# Mutating a minibinder against a Gilliamella peptidase M15A domain protein

The target is the peptidase M15A C-terminal domain-containing protein from Gilliamella.

Target sequence: MKLTEHFTLEEFTRSTTATRLKIDNHVPDELMVNIYLTANKLESVREVLAHPIIITSGYRCPALNNQVGGSQTSAHTKGLAVDFHCAYGNPKQICQRLIMADVEFDKIIQEYNQWVHIEFSHINQRRRVLTAVKQNGKTIYLPGLI

Starting binder sequence: MTRRLRLAKLLARYLHRISGPSRRDAIRLGGADGFDPADLAAYRALSPDDRRLIRELASPEQRAAFDRYRPVWER

This is the structural model for those sequences.
Amino acid sequence: MKLTEHFTLEEFTRSTTATRLKIDNHVPDELMVNIYLTANKLESVREVLAHPIIITSGYRCPALNNQVGGSQTSAHTKGLAVDFHCAYGNPKQICQRLIMADVEFDKIIQEYNQWVHIEFSHINQRRRVLTAVKQNGKTIYLPGLI
Amino acid sequence: MTRRLRLAKLLARYLHRISGPSRRDAIRLGGADGFDPADLAAYRALSPDDRRLIRELASPEQRAAFDRYRPVWER
């Protein structure tokens, strides 16, 4: 199902973990407004990066979120976040480009030099910037883009 | 597309226009000028039942946001 010009519902819901574990990662009707909002925000991201957005994790139902070790307050469970990569550059380059372009986001995270996490709010976009690193086997979140 | 999904899409496009860095512009545009003409026509065609359903689809935070800005579907 097409959400916006460049984004489909399938791109938000597909998960190899969900398929392997036979989890139905269906978006509840009450969250569809958030999915559409996120797709609209991602159109601006795509325009700035000038390359397709490859979503690796979008919506996560509670069961899927638990399986991947996500927090119970994860924006992925609300349909307000995606993890993605893009041929524009590496995660740091992507984040730097979006920050400089005054793109709308509530939080952006450069995750382990591996992907970008971006999330949105439906009220105020705080433009928080974090970097996720592993320290002694644990994830820590550092302020800023490192 | 179901009626609920169509209204969710319209609500999301409204929330997109009034959130983020362009929020002040959305307030100034309070009327029609900042919206896609097809979306504007859809907003103006909303029945009282559709307007109630849009509010039911919105989270409490989303409802508070468009109550702060007079929605185009109330014009």

Every structure and binding outcome described here comes from computation rather than from measurement.

Design 1. M1F/R13I/Q62R renders the binder far less potent in predicted binding than the starting design. Originally, binder Gln62 hydrogen-bonds to target Asn34 and rests against target His122, while binder Met1 and Arg13 only graze target Tyr36 and Asn40, respectively. The mutant cannot be placed reliably on the target. Position 62 has the most to lose, but the three effects cannot be separated.

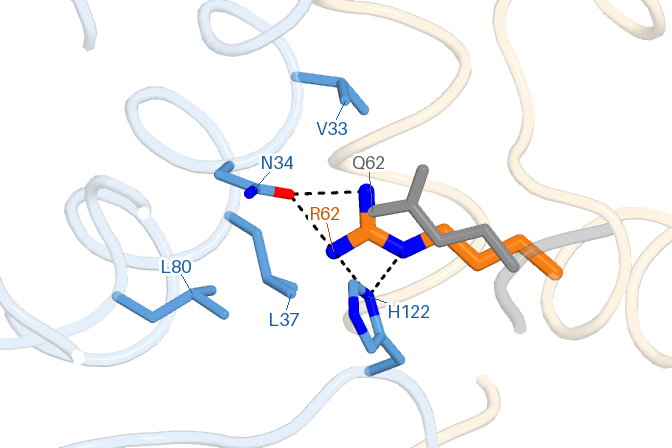
Q62R with target Val33, Asn34, Leu37 and His122; in close-ups the old side chain is gray, the new one orange and target residues blue. The close-ups each come from a single predicted structure, whose polar contacts are dashed; the text goes by what most predictions agree on, which may be fewer bonds.

Design 2. Computationally, the binder carrying S59N binds comparably to the running best. Serine and asparagine are both small and polar, and from this binder loop either one just brushes target His122. The mutation is not kept.

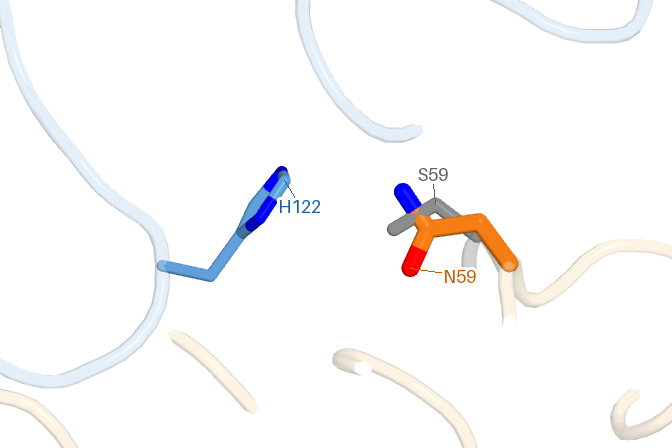
S59N beside target His122.

Design 3. The mutation is H16K, and predicted binding worsens greatly. His16, in the binder's first helix, lies against target Asn40 and Lys41 and hydrogen-bonds to the latter. With lysine there, no dependable complex emerges. A likely reason is that lysine lacks the ring's ability to accept a hydrogen bond, and it also brings a positive charge close to target Lys41.

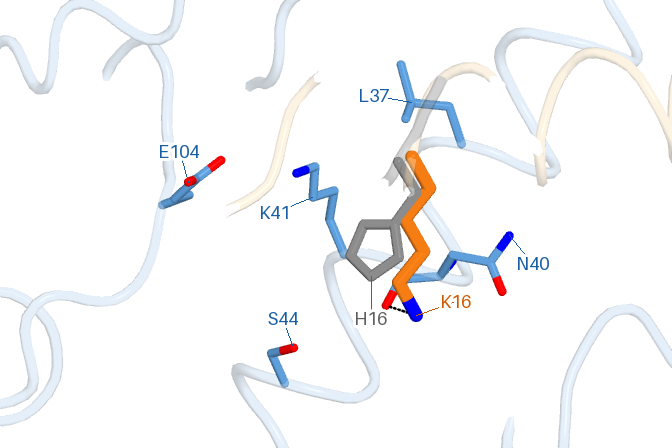
H16K with target Leu37, Asn40, Lys41, Ser44 and Glu104.

Design 4. L15Q makes the binder much less potent in the prediction. Binder Leu15, also in the first helix, makes only glancing contact with target Val33, Leu37 and His122, yet glutamine leaves the binding mode uncertain. Such light contacts hardly explain the loss, although a polar amide may be a poor match for largely nonpolar surroundings.

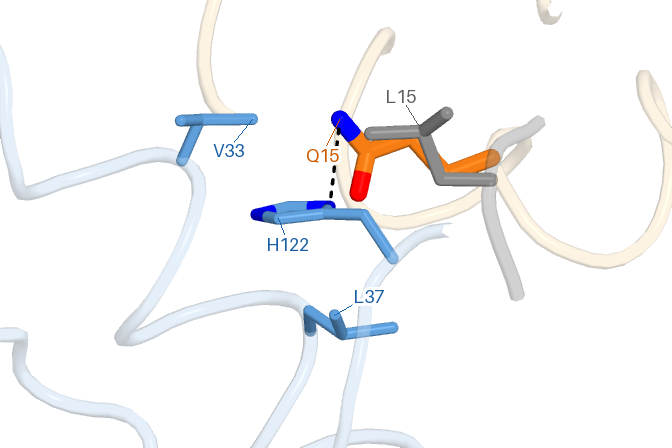
L15Q with target Val33, Leu37 and His122.

Design 5. Computationally, the binder carrying A12R binds far less favorably than the running best. The methyl group of binder Ala12 tucks against target Tyr36 and Leu37, where the first helix meets a target helix. The mutant has no convincing placement, probably because a long, charged arginine cannot fit where the helices approach so closely.

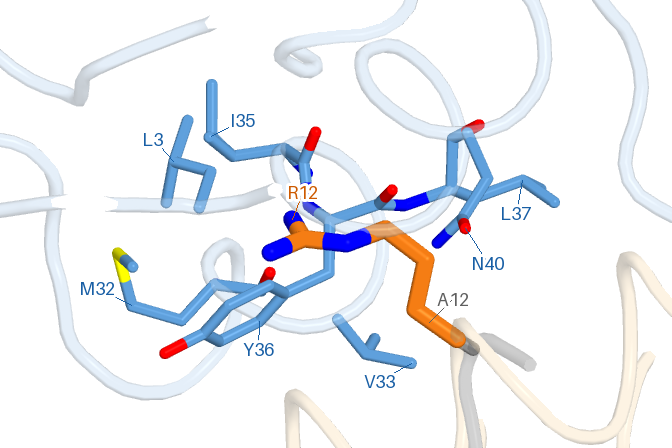
A12R laid onto the earlier design's pose, with target Met32, Val33, Tyr36, Leu37 and Asn40.

Design 6. With L15V/L57G/E61Q, predicted binding worsens sharply. Beforehand, binder Leu15 and Leu57 both skim target Val33, and binder Glu61 leans on target Ile123. The mutant complex is too uncertain to read. Valine and glycine remove nonpolar bulk and favor helices less than leucine does, so the binder's fold may suffer, though no single mutation can be blamed.

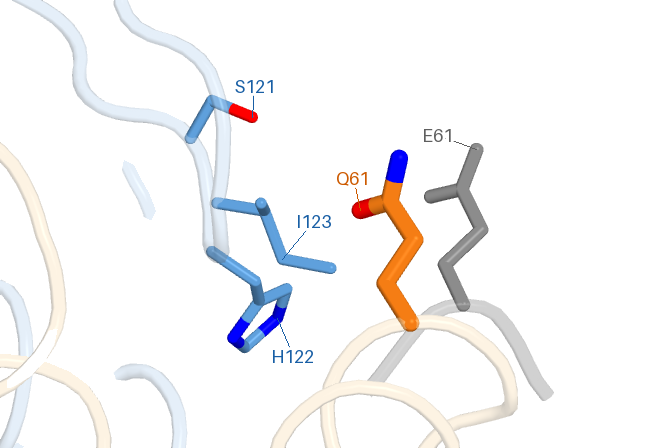
E61Q with target Ser121, His122 and Ile123.

Design 7. L5I is predicted to render the binder less potent. Binder Leu5 nestles against target Met1 and Met32, whereas isoleucine gives up both and merely grazes target Tyr36. One turn along, binder Ala8 also loses its contact with target Val33. The two side chains are isomers, so shape is the likely issue: isoleucine branches nearer the backbone and seems unable to fill the same space.

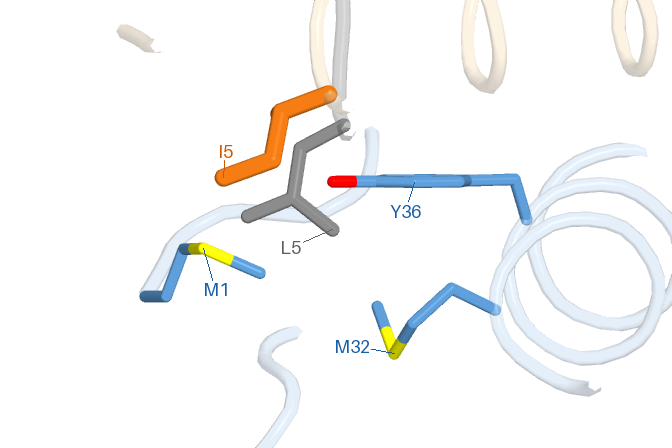
L5I with target Met1, Met32 and Tyr36.

Design 8. Computationally, the binder carrying Y14L/S19K/Q62H binds more favorably than the running best. Binder loop position 19 trades a hydrogen bond to target Lys41 for a salt bridge with target Glu104. In the fifth helix, binder position 62 exchanges its hydrogen bond to target Asn34 for one to the backbone of target His122, and now rests on target Ile123 as well as His122. Binder position 14 has no lasting target contact either way. The charge pair and the ring's broader packing may both help, but neither is isolated. All three mutations are carried forward.

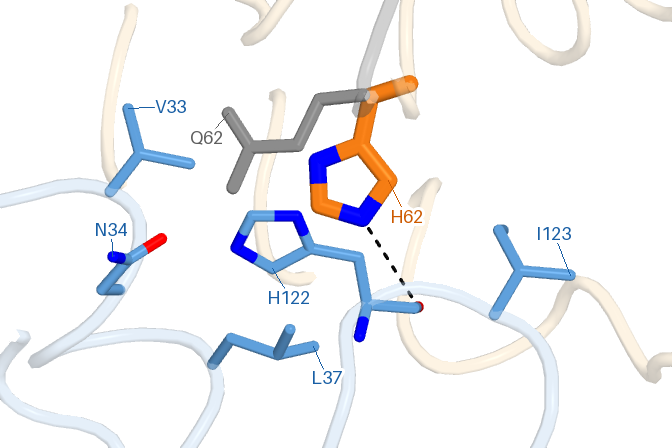
Q62H with target Asn34, Leu37, His122 and Ile123.

Design 9. The mutations are H16E/E61H/H62S, and predicted binding worsens greatly. In the running best, binder His16 hydrogen-bonds to target Lys41, binder His62 bonds to the backbone of target His122, and binder Glu61 lightly touches that same residue. The mutant gives no trustworthy complex. Glutamate might seem a natural partner for target Lys41, but any attraction fails to rescue a combination that removes both of these rings.

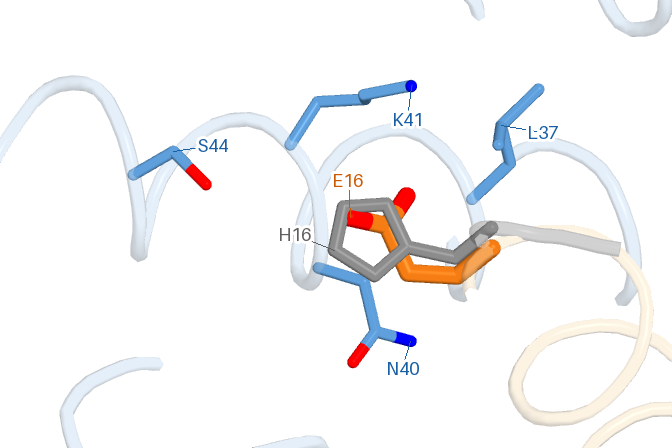
H16E with target Leu37, Asn40, Lys41 and Ser44.

Design 10. A8L leaves the binder far less potent in the model. Binder Ala8 sits against target Val33 and Tyr36, and with leucine the binder finds no well-defined position. Although the patch is nonpolar, the larger side chain probably holds the helices apart, as arginine may at binder position 12.

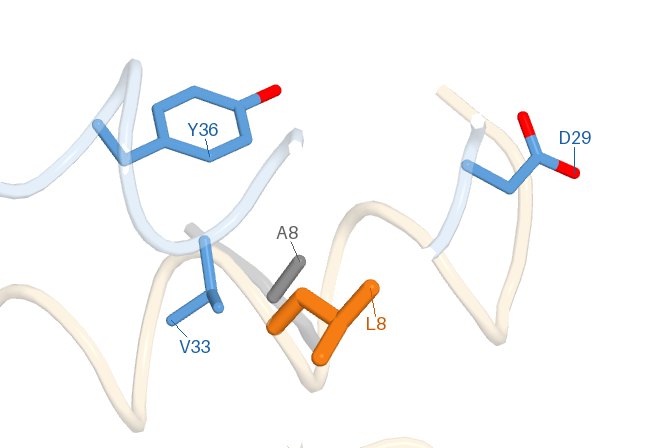
A8L with target Asp29, Val33 and Tyr36.

Design 11. Computationally, the binder carrying L11Y binds less favorably than the running best. Both leucine and tyrosine at this first-helix position press against target Val33, so the contacts do not explain the decline. An aliphatic side chain may simply suit the spot better than a larger ring bearing a hydroxyl.

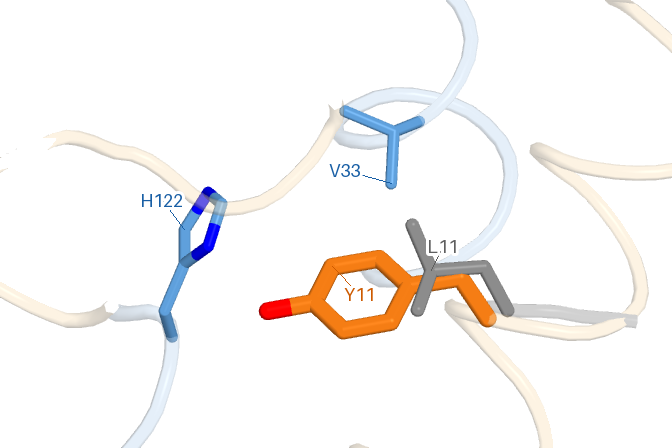
L11Y with target Val33 and His122.

Design 12. With K9N/R13Y/H62S, predicted binding falls steeply. Before the change, binder Lys9 lies along target Tyr36, binder Arg13 skims target Asn40, and binder His62 engages target His122 and Ile123. No reliable arrangement is found afterward. Shorter side chains at 9 and 62 plausibly sacrifice packing. H62S also appears in design 9, which casts suspicion on it without isolating it.

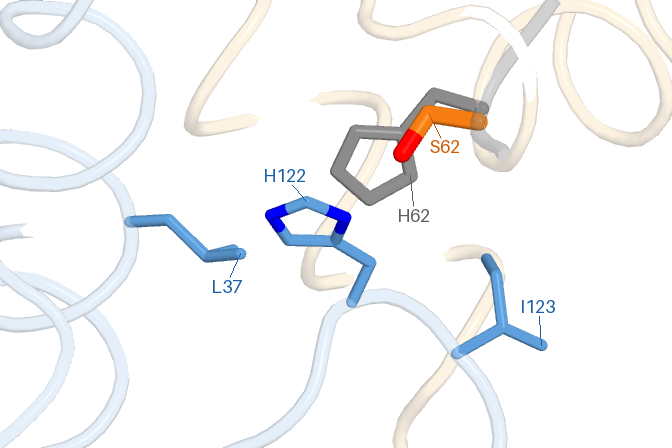
H62S laid onto the earlier design's pose, with target Leu37, His122 and Ile123.

Design 13. P71S renders the binder more potent in the prediction. Neither residue at this fifth-helix position holds a contact with the target, so the effect is presumably indirect, perhaps through relief of the strain proline puts on a helix. Elsewhere, binder Leu15 settles against target His122, and binder Gly20 gains a backbone hydrogen bond to target Glu104. Binder Ser59 swaps its hydrogen bond to target His122 for a backbone one, while binder Ala8 loses contact with target Tyr36. P71S joins the running best.

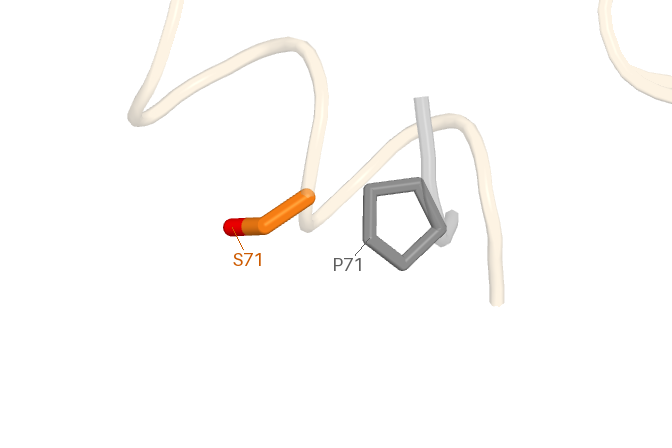
P71S, with no target residue close enough to be drawn.

Design 14. Computationally, the binder carrying D25E binds about as well as the running best. The mutation lengthens an acidic side chain in the binder's second helix without altering its charge, and neither version steadily engages the target. Binder Asp25 stays.

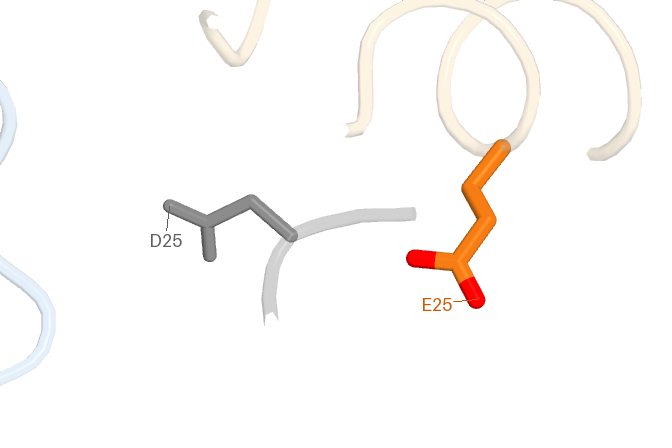
D25E, with the old binder laid onto the new pose and no target residue near enough to draw.

Design 15. The mutation is I54M, and predicted binding improves. Position 54, in the binder's fourth helix, has no stable target contact before or after, but the first helix gains some: binder Arg4 forms a salt bridge with target Asp29, binder Leu5 meets target Met1, and binder Ala8 meets target Met32. The contacts that binder Leu15, Gly20 and Ser59 gained in design 13 disappear. Flexible methionine may let the binder's helices repack and sit differently on the target. I54M is carried forward.

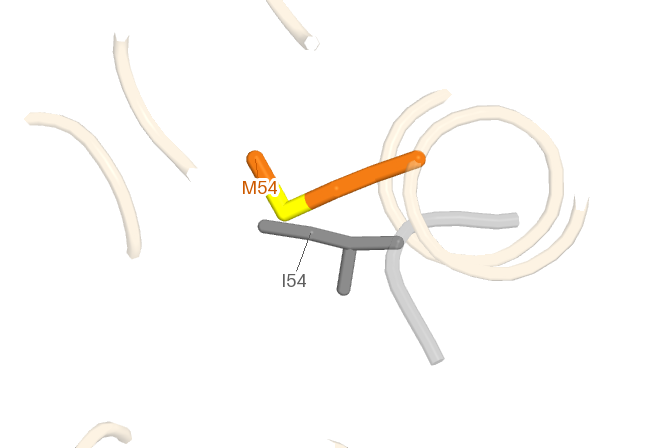
I54M, with no target residue within drawing range.

Design 16. L15W/S59N/H62F is predicted to make the binder far less potent. Binder Leu15 only brushes target Val33, Leu37 and Ile123, and binder Ser59 target His122, while binder His62 hydrogen-bonds to the target backbone. The mutant's placement is unresolved. Phenylalanine keeps a ring but cannot make that bond, and tryptophan may be too bulky at 15. S59N was neutral in an earlier background, so the other two are likelier causes.

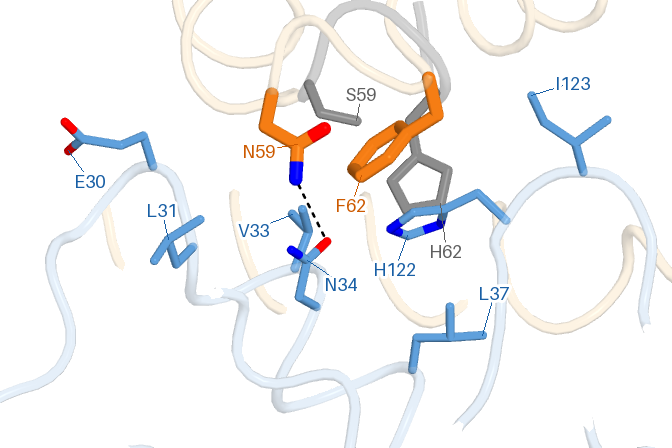
H62F and S59N with target Val33, Asn34, Leu37, His122 and Ile123.

Design 17. Computationally, the binder carrying E61H binds less favorably than the running best. Histidine at binder position 61 rests against target His122 just as glutamate does, but binder Ala8 loses its contact with target Met32. The local packing offers no explanation, though the missing negative charge or a small shift of the binder could matter.

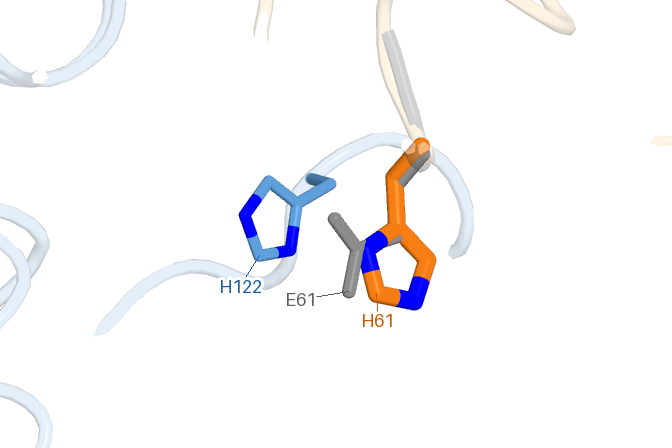
E61H beside target His122.

Design 18. With E61K, predicted binding worsens. Lysine fails to keep the contact that binder Glu61 makes with target His122, which binder Leu15 and Ser59 engage instead. Meanwhile, binder Arg4 loses its salt bridge with target Asp29, and binder Ala8 parts from target Met32 and Tyr36. Together with E61H, this suggests that glutamate here helps maintain an orientation that seats the first helix well.

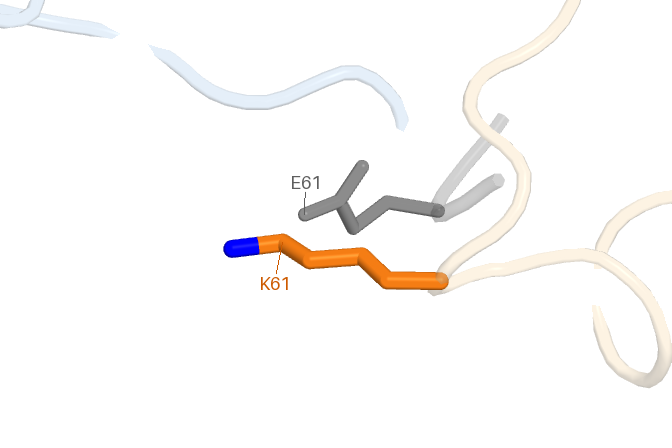
E61K, with the old binder laid onto the new pose and no target residue near enough to draw.

Design 19. K9R/H16L/E61R renders the binder far less potent in the prediction. Binder Arg9 and Arg61 preserve the packing against target Tyr36 and His122, respectively. Binder Leu16 still lies against target Asn40 and Lys41 and adds target Leu37, but the hydrogen bonds to target Lys41 vanish. New packing of binder Arg4 on target Asp29 and a salt bridge from binder Arg24 to target Glu47 do not compensate. The lost hydrogen bonds are a plausible cause, although replacing binder Glu61 is also costly in designs 17 and 18.

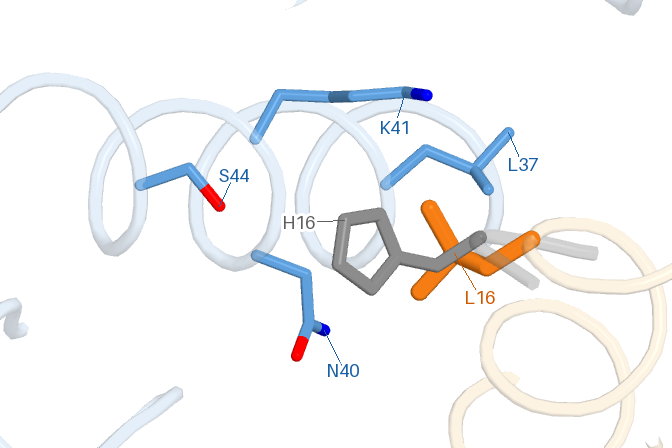
H16L with target Leu37, Asn40, Lys41 and Ser44.

The best design overall is design 15, which carries Y14L/S19K/I54M/Q62H/P71S. It is predicted to bind far better than the starting design, and its interface is modelled with confidence.

Final binder sequence: MTRRLRLAKLLARLLHRIKGPSRRDAIRLGGADGFDPADLAAYRALSPDDRRLMRELASPEHRAAFDRYRSVWER

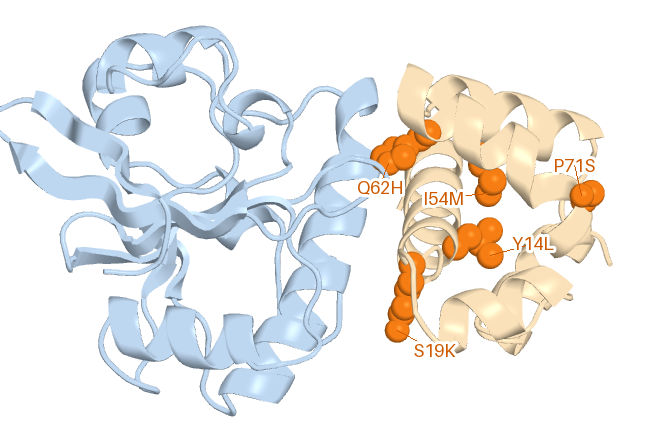
The whole final complex, with the target pale blue, the binder pale orange and side chains that differ from the start as orange spheres.

The predictions favor a binder whose first helix lies closely along the target helix spanning Asp29 to Lys41. Binder positions 8 and 12 favor alanine, small enough to sit against target Met32, Val33, Tyr36 and Leu37. Around them, leucine suits binder positions 5, 11 and 15, binder Lys9 lies on target Tyr36, and binder Arg4 pairs with target Asp29. Histidine at binder position 16 combines packing with hydrogen bonding to target Lys41.

A second patch, the target loop at His122 and Ile123, is met by binder Glu61, His62 and Ala65. Here the predictions favor glutamate at 61 and, less certainly, a ring that can hydrogen-bond at 62. Away from the interface, binder Met54 and Ser71 each improve predicted binding, apparently indirectly. Binder Lys19 is retained, but its salt bridge is not among the final contacts.

The changes to avoid, by these predictions, are added bulk at binder positions 8 and 12, isoleucine at 5, tyrosine at 11, glutamine at 15, and replacement of binder His16 or Glu61.